# Side-chain preferences of a nanobody against a CdiI immunity protein domain

A binder at this site has to reconcile several kinds of chemistry: a helical surface bearing tyrosines and alanines, loops rich in carboxylates, and a stretch where arginines sit directly beside a glutamate. The target is a CdiI immunity protein domain-containing protein from Micrococcales, and the binder is a 116-residue nanobody. All structures are predicted, and changes in binding are a computational model's assessment of them, not measurements.

Target sequence: MGERHGKSRPRREDPISYFGAAYFHQDYDLEASEPLGVVRNFAGSVNEETISSLRREIVRLLADAQDEDALAHRWINEADSYYDPRDDGISLRDWFESVVRVLDGRE

Starting nanobody: QVQLQESGGGLVQPGGSLRLSCAASGDVSRIRIMGWYRQSPGKQRELVATITSDGMINHVYSVKGRFTISRENAKNAWYLQMNSLKPEDTGVYYCHAVLWGKDYSWGQGTQVTVSS

Predicted complex (target, then binder):
Amino acid sequence: MGERHGKSRPRREDPISYFGAAYFHQDYDLEASEPLGVVRNFAGSVNEETISSLRREIVRLLADAQDEDALAHRWINEADSYYDPRDDGISLRDWFESVVRVLDGRE
Amino acid sequence: QVQLQESGGGLVQPGGSLRLSCAASGDVSRIRIMGWYRQSPGKQRELVATITSDGMINHVYSVKGRFTISRENAKNAWYLQMNSLKPEDTGVYYCHAVLWGKDYSWGQGTQVTVSS
Repeated sequence: MGERHGKSRPRREDPISYFGAAYFHQDYDLEASEPLGVVRNFAGSVNEETISSLRREIVRLLADAQDEDALAHRWINEADSYYDPRDDGISLRDWFESVVRVLDGRE
Repeated sequence: QVQLQESGGGLVQPGGSLRLSCAASGDVSRIRIMGWYRQSPGKQRELVATITSDGMINHVYSVKGRFTISRENAKNAWYLQMNSLKPEDTGVYYCHAVLWGKDYSWGQGTQVTVSS
């Protein structure tokens, strides 16, 4: 695809990849006191369409993913998130479910 | 390695405009997402707007319609056009590059002060 002058990297960022890369960069922990705080900052800062798009994609991921490795690949390796919930003893499935609860206004 | 340098900050009256620039040098082809952040006194740094390498743009709600992020590929430069400025927009503005492979770069920041 040479639409972007043949650059090898330009791909459309889906909502989960954008969220992980933009909000969970290396210094995310200076922007909030805990990982869910970053999610609350996101939810308080962006419009409802952006929130709904992310929520939909997470729900679809949770429905489709076969195991924790698939979820981890999506969050850590594809989105390039700097936050790995497993370092806190939290499964990727539990992490994504917590994100959905925050996006729903429950946390 | 990617180096970022902001410019264009200053003192402006409410309702005024400023254009911030972020010049990138080094391995700029690795830039995945360029973002503008701001930090007001006594507050945490917050994301303002992003543009992805494929051109997807997002602005946070508080600046939507007033701020516009853009890119000038020929100059490896990114911009934040800020219109209808308000006192609450006062702060230090930083550009931030997310690089492929979990790498990043921050600029040094440029002060924006909106006051009469």

Numbering is sequential along each chain, not by an antibody scheme. Residues belong to the nanobody unless assigned to the target. Each round mutates the template, the best design so far, and is compared with it.

At the start, CDR1 and CDR2 surround target Tyr18 and Ala21 and reach the loop from target Pro10 to Glu13. CDR3 lies near target His25, Gln26 and Asp80, while framework residues extend the interface to target Glu31 and Ser45.

## CDR3 and CDR1

In round 1, Y104T is expected to enhance affinity. Tyr104 in CDR3 rests against target Gln26, whereas threonine contacts target His25 and hydrogen-bonds to both Gln26 and Asp27. Framework Arg45 and Leu47 also gain contacts, with target Leu30 and Glu31 respectively. A short hydroxyl-bearing side chain probably fits this polar loop more closely than a long aromatic one. The variant becomes the template.

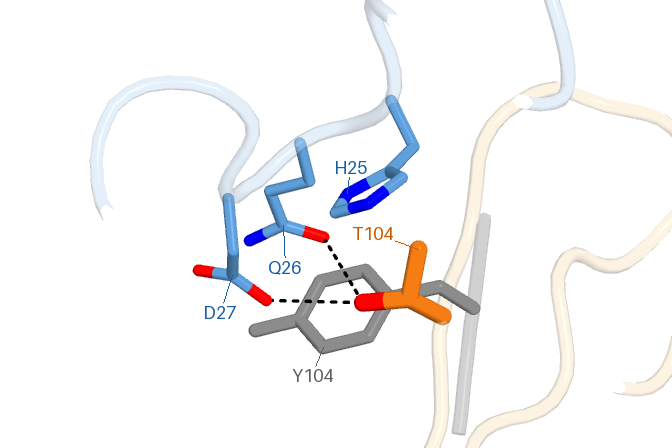
Y104T beside target His25, Gln26 and Asp27, with the old side chain in gray, the new one in orange and target residues in blue. The close-ups each come from a single predicted structure, whose polar contacts are dashed; a bond that most other predictions lack is treated as absent in the text.

Round 2 introduces W100S, which ranks worse. The CDR3 tryptophan lies against target His5, but serine finds no lasting partner. Arg32 also loses contact with target Ala21, although Lys102 gains a hydrogen bond to the backbone of target Ser81. Serine may simply be too short to reach the target's N-terminal segment, and Trp100 stays.

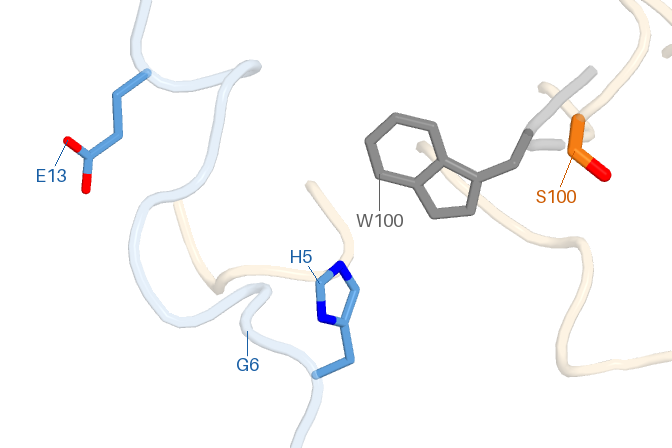
W100S with target His5, Gly6 and Glu13.

The triple mutation D27G/I33G/G101N of round 3 is predicted to be severely damaging. The variant cannot be placed on the target with confidence, so its contacts are unknown. In the template, Asp27 in CDR1 has no persistent contact and Gly101 in CDR3 only grazes target Asp80, but Ile33 in CDR1 covers target Tyr18, Ala21 and Ala22. Removing that hydrophobic side chain is a plausible cause, though the mutations are not separated.

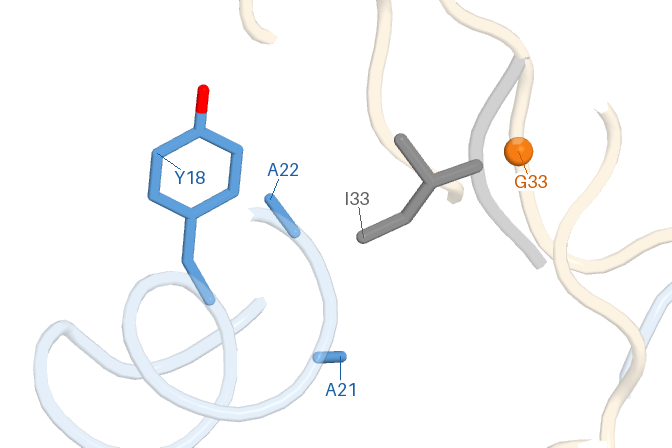
I33G with target Tyr18, Ala21 and Ala22, the variant superimposed on the template's pose.

## CDR2 and CDR1 along the target's N-terminal segment

With D54T in round 4, the modelled interface deteriorates. Asp54 in CDR2 leans on target Arg12 and hydrogen-bonds to the backbone of Arg12 and Glu13. Threonine merely skims target Pro10 through Glu13, and nearby Thr52 loses contact with target Tyr18. Its branched side chain may sit awkwardly against this loop.

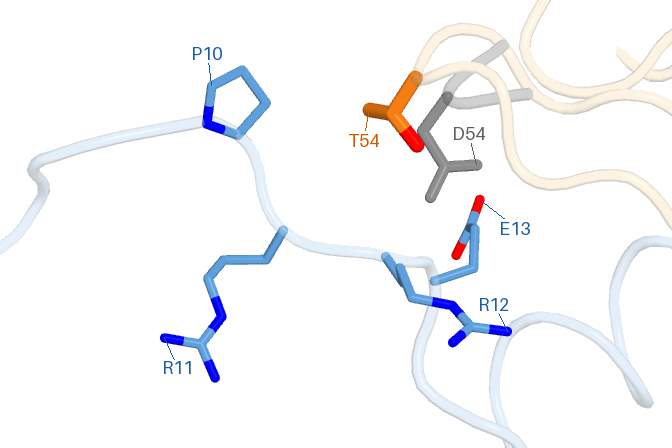
D54T beside target Pro10, Arg11, Arg12 and Glu13.

In round 5, D54S is predicted to be tolerated, ranking about level with the template. Serine also gives up the backbone hydrogen bonds and settles against target Pro10. Neither those bonds nor the negative charge therefore seems essential, which points to shape as threonine's problem. With no gain, the template keeps Asp54.

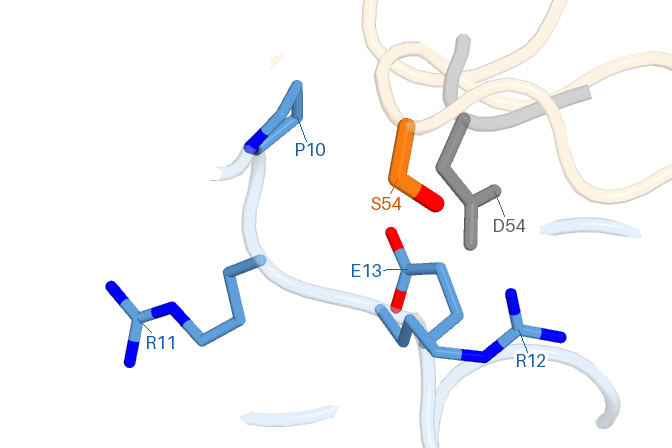
D54S beside target Pro10, Arg11, Arg12 and Glu13.

R30Q, in round 6, leaves predicted affinity essentially unchanged. Neither arginine nor glutamine at this CDR1 position holds a contact with the target. Elsewhere, Lys102 gains a hydrogen bond to target Ser81 and Leu47 loses one to target Glu31. Position 30 appears peripheral, and the mutation is not retained.

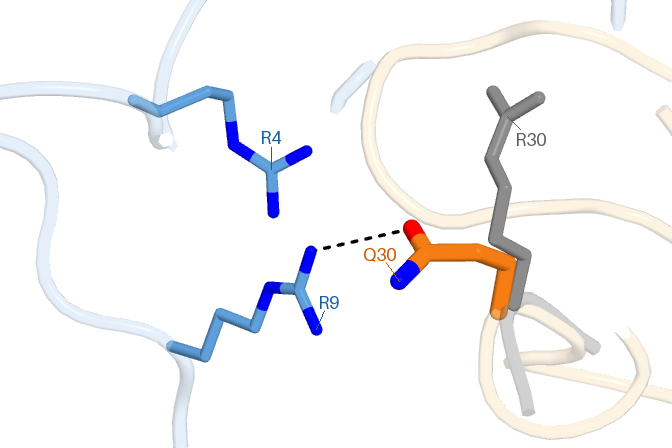
R30Q with target Arg4 and Arg9.

## The CDR3 loop

The round 7 variant, D103G, is predicted to bind better. Asp103 only brushes target Gln26, whereas glycine forms a backbone hydrogen bond to target Tyr82. Some contacts disappear, including the hydrogen bonds from Leu47 to target Glu31 and from Lys102 to target Ile76. Glycine may let the loop adopt a better-fitting backbone shape, and it also removes a negative charge from a loop that faces target aspartates. The template now carries Y104T/D103G.

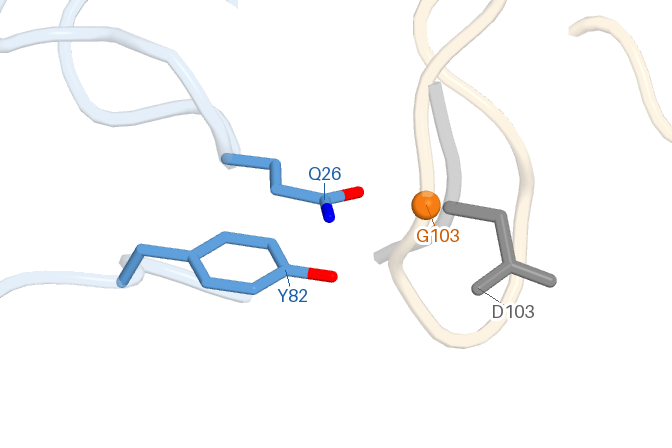
D103G with target Gln26 and Tyr82.

W100A is expected to reduce affinity in round 8. In this template, tryptophan makes only glancing contact with target Arg11 and Glu13, and alanine makes similarly faint contact with target Asp80. These contacts explain little. Since serine also ranks worse, the large ring seems useful even without a fixed partner, perhaps by shaping CDR3.

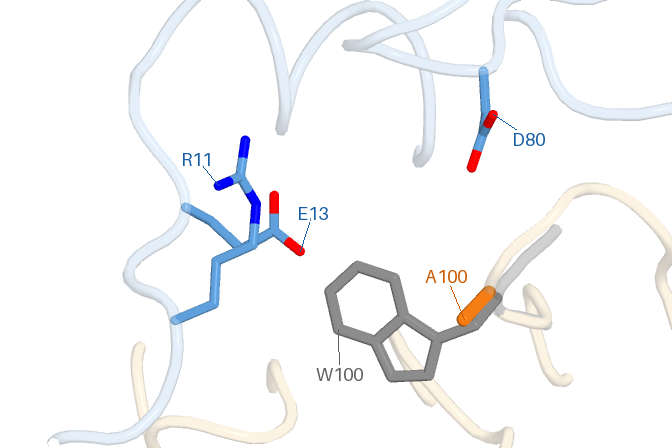
W100A with target Arg11, Glu13 and Asp80.

## Around target Tyr18, Glu13 and Asp80

Round 9 combines M56I/N58I/G101S, and the design ranks about the same as the template. In CDR2, Met56 and Asn58 both touch target Tyr18. Ile56 leaves the ring and just reaches target Glu13, while Ile58 stays on it but loses asparagine's hydrogen bond to target Thr50. In CDR3, Ser101 forms a backbone hydrogen bond to target Asp80. Gains and losses may cancel, and none of these mutations is carried forward.

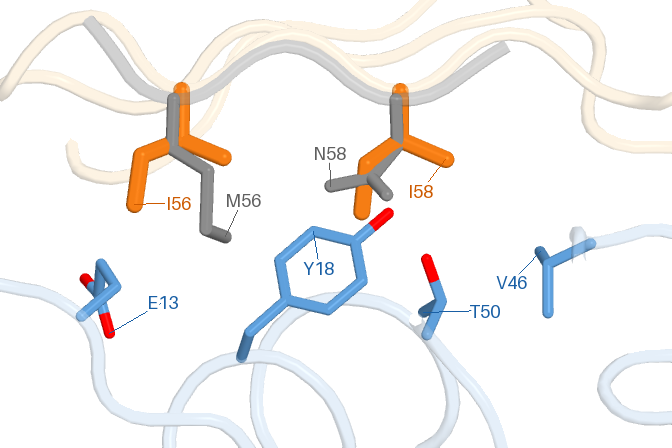
N58I and M56I with target Glu13, Tyr18, Val46 and Thr50.

T52P is predicted to be damaging in round 10. Thr52 in CDR2 spans target Glu13 and Tyr18, but proline retains only Tyr18. Its neighbours lose contacts too, Asp54 with target Arg12 and Met56 with target Tyr18. Proline restricts the backbone and lacks an amide hydrogen, so it probably distorts the loop that presents these side chains.

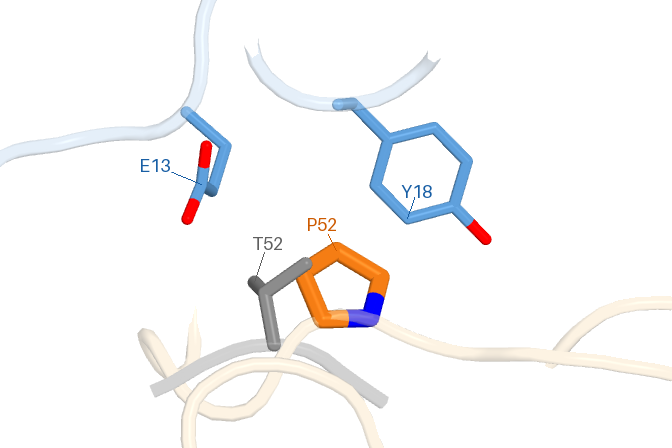
T52P with target Glu13 and Tyr18.

In round 11, R32K/N58F/G103R ranks far worse. Arg32 in CDR1 forms salt bridges with target Glu13 and Asp80 and touches Ala21, whereas lysine keeps only the bridge to Asp80. Phe58 contacts target Tyr18 and Thr50 without asparagine's hydrogen bond. Arg103 loses the backbone bond to target Tyr82 and only grazes Gln26. In addition, Asp54 comes close to the like charge of target Glu13. Arginine's broad guanidinium group can span two carboxylates more readily than lysine's amine, but any of the mutations may contribute to the decline.

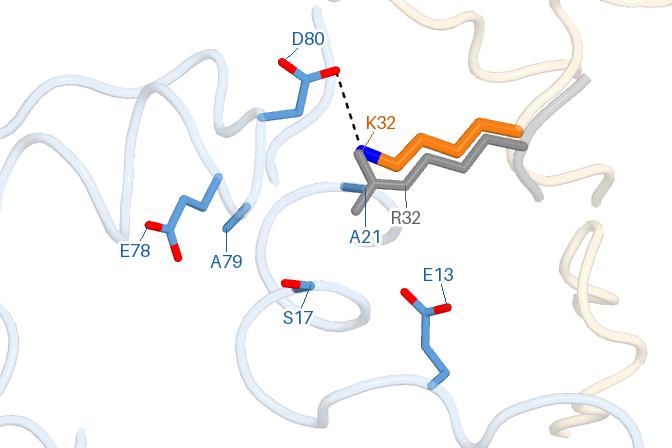
R32K with target Glu13, Ser17, Ala21, Glu78, Ala79 and Asp80.

## The target's Arg11–Arg12 loop and the CDR3 contacts

Round 12 tests D54K, and the modelled interface deteriorates sharply. Aspartate lies against target Arg11 and Arg12, while lysine abandons both for Glu13. Thr52 also loses target Tyr18. A long, positively charged side chain probably suffers from both crowding and repulsion beside the two arginines.

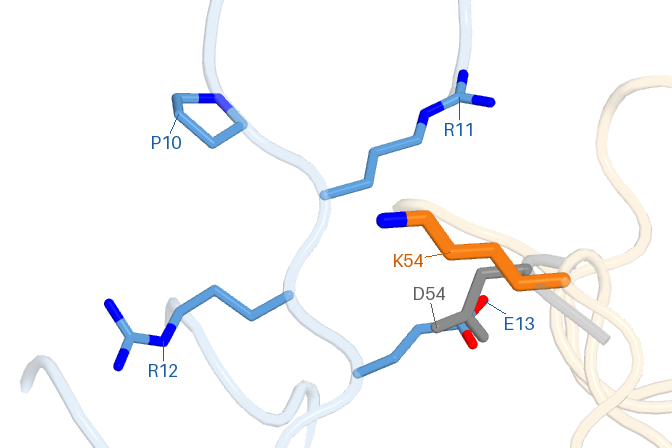
D54K beside target Pro10, Arg11, Arg12 and Glu13.

D54A/K102Y/T104M is predicted to bind much worse in round 13. Alanine weakens the contact with target Arg11 and Arg12 to a light touch. Tyr102 meets target Asp80 and Tyr82 as lysine does, but offers no positive charge to the aspartate. Met104 keeps target Gln26 while losing His25 and the hydrogen bond to Asp27. Each mutation removes a polar or charged group from a polar setting, and their individual costs cannot be distinguished.

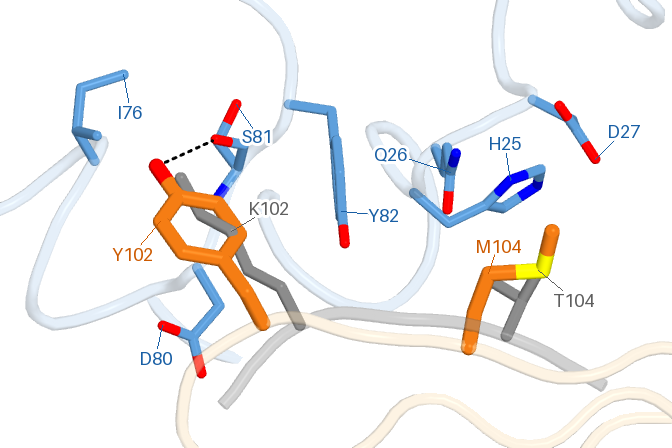
K102Y and T104M with target His25, Gln26, Asp27, Ile76, Asp80, Ser81 and Tyr82.

In round 14, D54F is expected to reduce affinity greatly. Phenylalanine keeps the contacts with target Arg11 and Arg12 and adds Glu13, so lost contact does not explain the result. The ring may be too bulky and nonpolar for this charged loop. Together with the threonine, serine and lysine variants, this suggests a preference for a compact polar residue without branching next to the backbone.

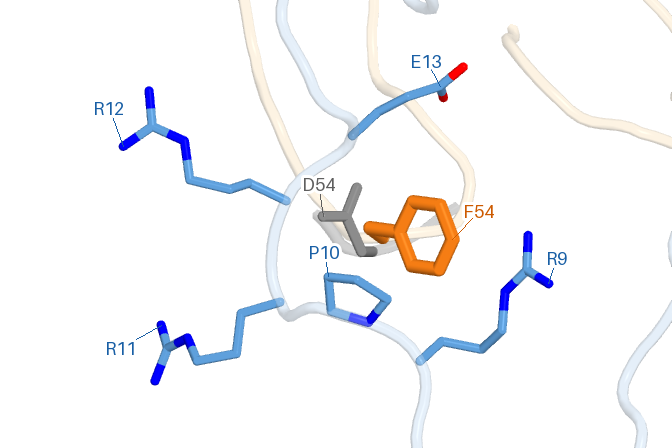
D54F beside target Arg9, Pro10, Arg11, Arg12 and Glu13.

## CDR2, CDR1 and CDR3 around the Tyr18 helix

N58Q makes no appreciable difference to predicted binding in round 15. Like asparagine, glutamine touches target Tyr18 and hydrogen-bonds to target Thr50. The site apparently has room for an extra methylene group, and the template remains as it is.

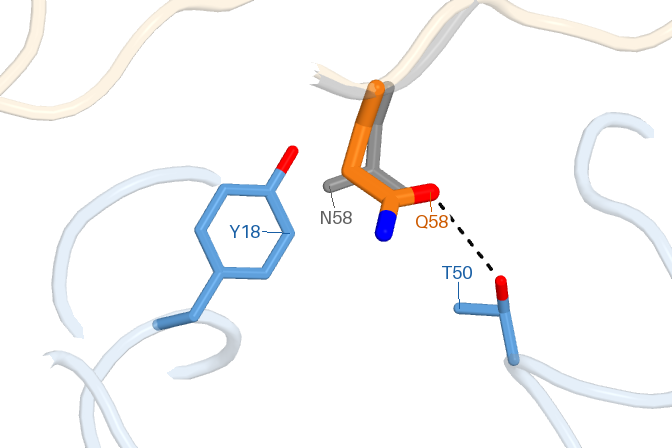
N58Q with target Tyr18 and Thr50.

Round 16 brings R32Q, which is predicted to be highly damaging. Glutamine hydrogen-bonds to target Arg12 and Asp80, but both salt bridges and the contact with target Ala21 are gone. Thr52 and Asp54 also lose target Glu13 and Arg12, respectively. This single mutation shows that position 32 matters in the model. Neutral hydrogen bonds seem a poor substitute for a positive charge between two carboxylates.

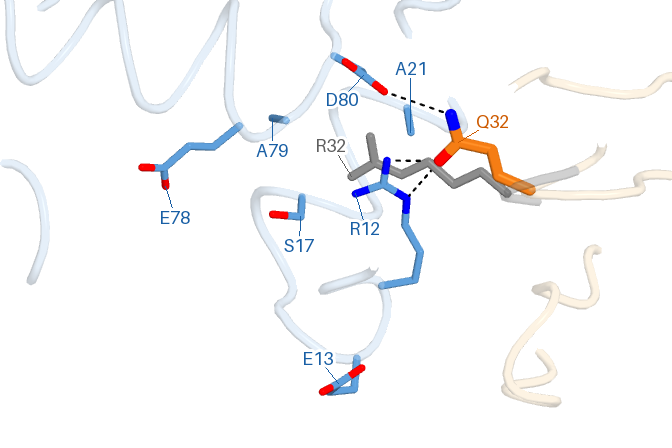
R32Q with target Arg12, Glu13, Ser17, Ala21, Glu78, Ala79 and Asp80.

The round 17 variant, D54L/M56W/V98N, ranks much worse. Leu54 moves from target Arg11 and Arg12 to Glu13. Trp56 preserves methionine's contact with target Tyr18, but Asn58 loses its own. In CDR3, Asn98 still touches target Ala21 and adds a hydrogen bond to its backbone, yet gives up valine's contact with His25. A bulky nonpolar residue at 54 echoes the phenylalanine result, although the other mutations may share responsibility.

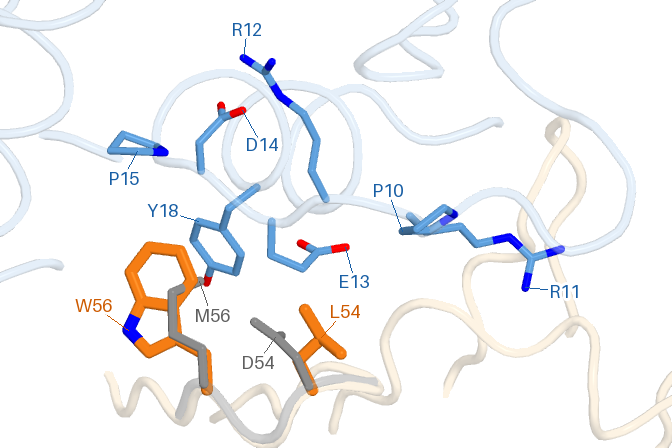
D54L and M56W with target Pro10 through Pro15 and Tyr18.

In round 18, S53A/N58L/T104S is predicted to be advantageous. Ala53 in CDR2 rests on target Pro10, as serine does. Leu58 keeps target Tyr18 and trades the hydrogen bond to target Thr50 for contact with target Val46. Ser104 replaces threonine's contacts with target His25, Gln26 and Asp27 by a backbone hydrogen bond to Gln26, and Trp106 loses target Leu30. Leucine may suit the nonpolar surface between the tyrosine and valine, but no variant isolates its effect. All three mutations enter the template.

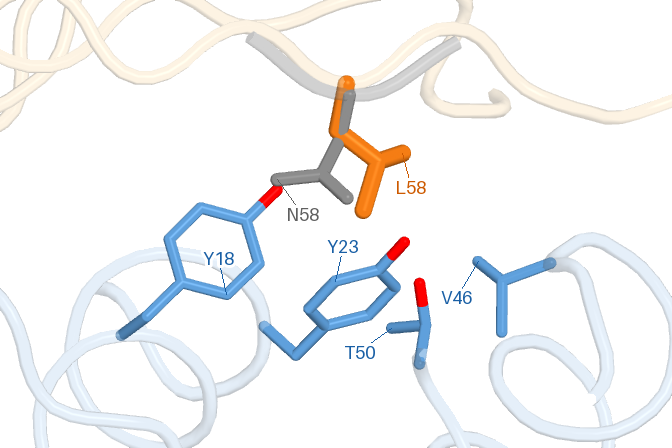
N58L with target Tyr18, Tyr23, Val46 and Thr50.

## The resulting interface

The round 18 design is the best overall. It differs from the starting nanobody by S53A/N58L/D103G/Y104S, is predicted to bind far better, and has a confidently modelled interface.

Final nanobody: QVQLQESGGGLVQPGGSLRLSCAASGDVSRIRIMGWYRQSPGKQRELVATITADGMILHVYSVKGRFTISRENAKNAWYLQMNSLKPEDTGVYYCHAVLWGKGSSWGQGTQVTVSS

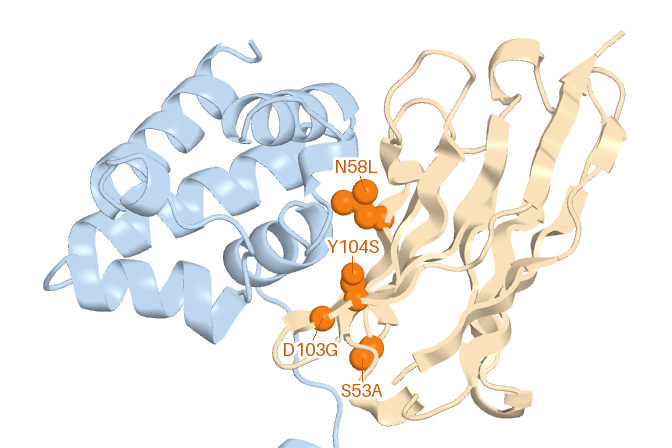
The whole final complex, with the target in pale blue, the nanobody in pale orange and side chains that differ from the start as orange spheres.

The predictions favor arginine at position 32, bridging target Glu13 and Asp80, beside a largely nonpolar cover for target Tyr18, Ala21 and Ala22. Ile33, Thr52, Met56, Leu58 and Val98 supply that cover, although of these only Thr52 and position 58 are probed by single mutations. Framework Tyr37, Tyr61 and Trp106 add hydrogen bonds whose importance is untested.

At position 54, the model prefers aspartate or serine against the target's arginine loop. In CDR3, it favors tryptophan over small residues at 100, glycine at 103 for a backbone bond to target Tyr82, and threonine or serine at 104 beside target Gln26. Positions 30 and 58 accept glutamine with little predicted change.

The predictions argue against neutralizing Arg32, placing proline at 52, shrinking Trp100, or putting threonine, lysine or phenylalanine at 54. Lysine at 32 and glycine at 33 also warrant caution, though that evidence comes only from combined mutations.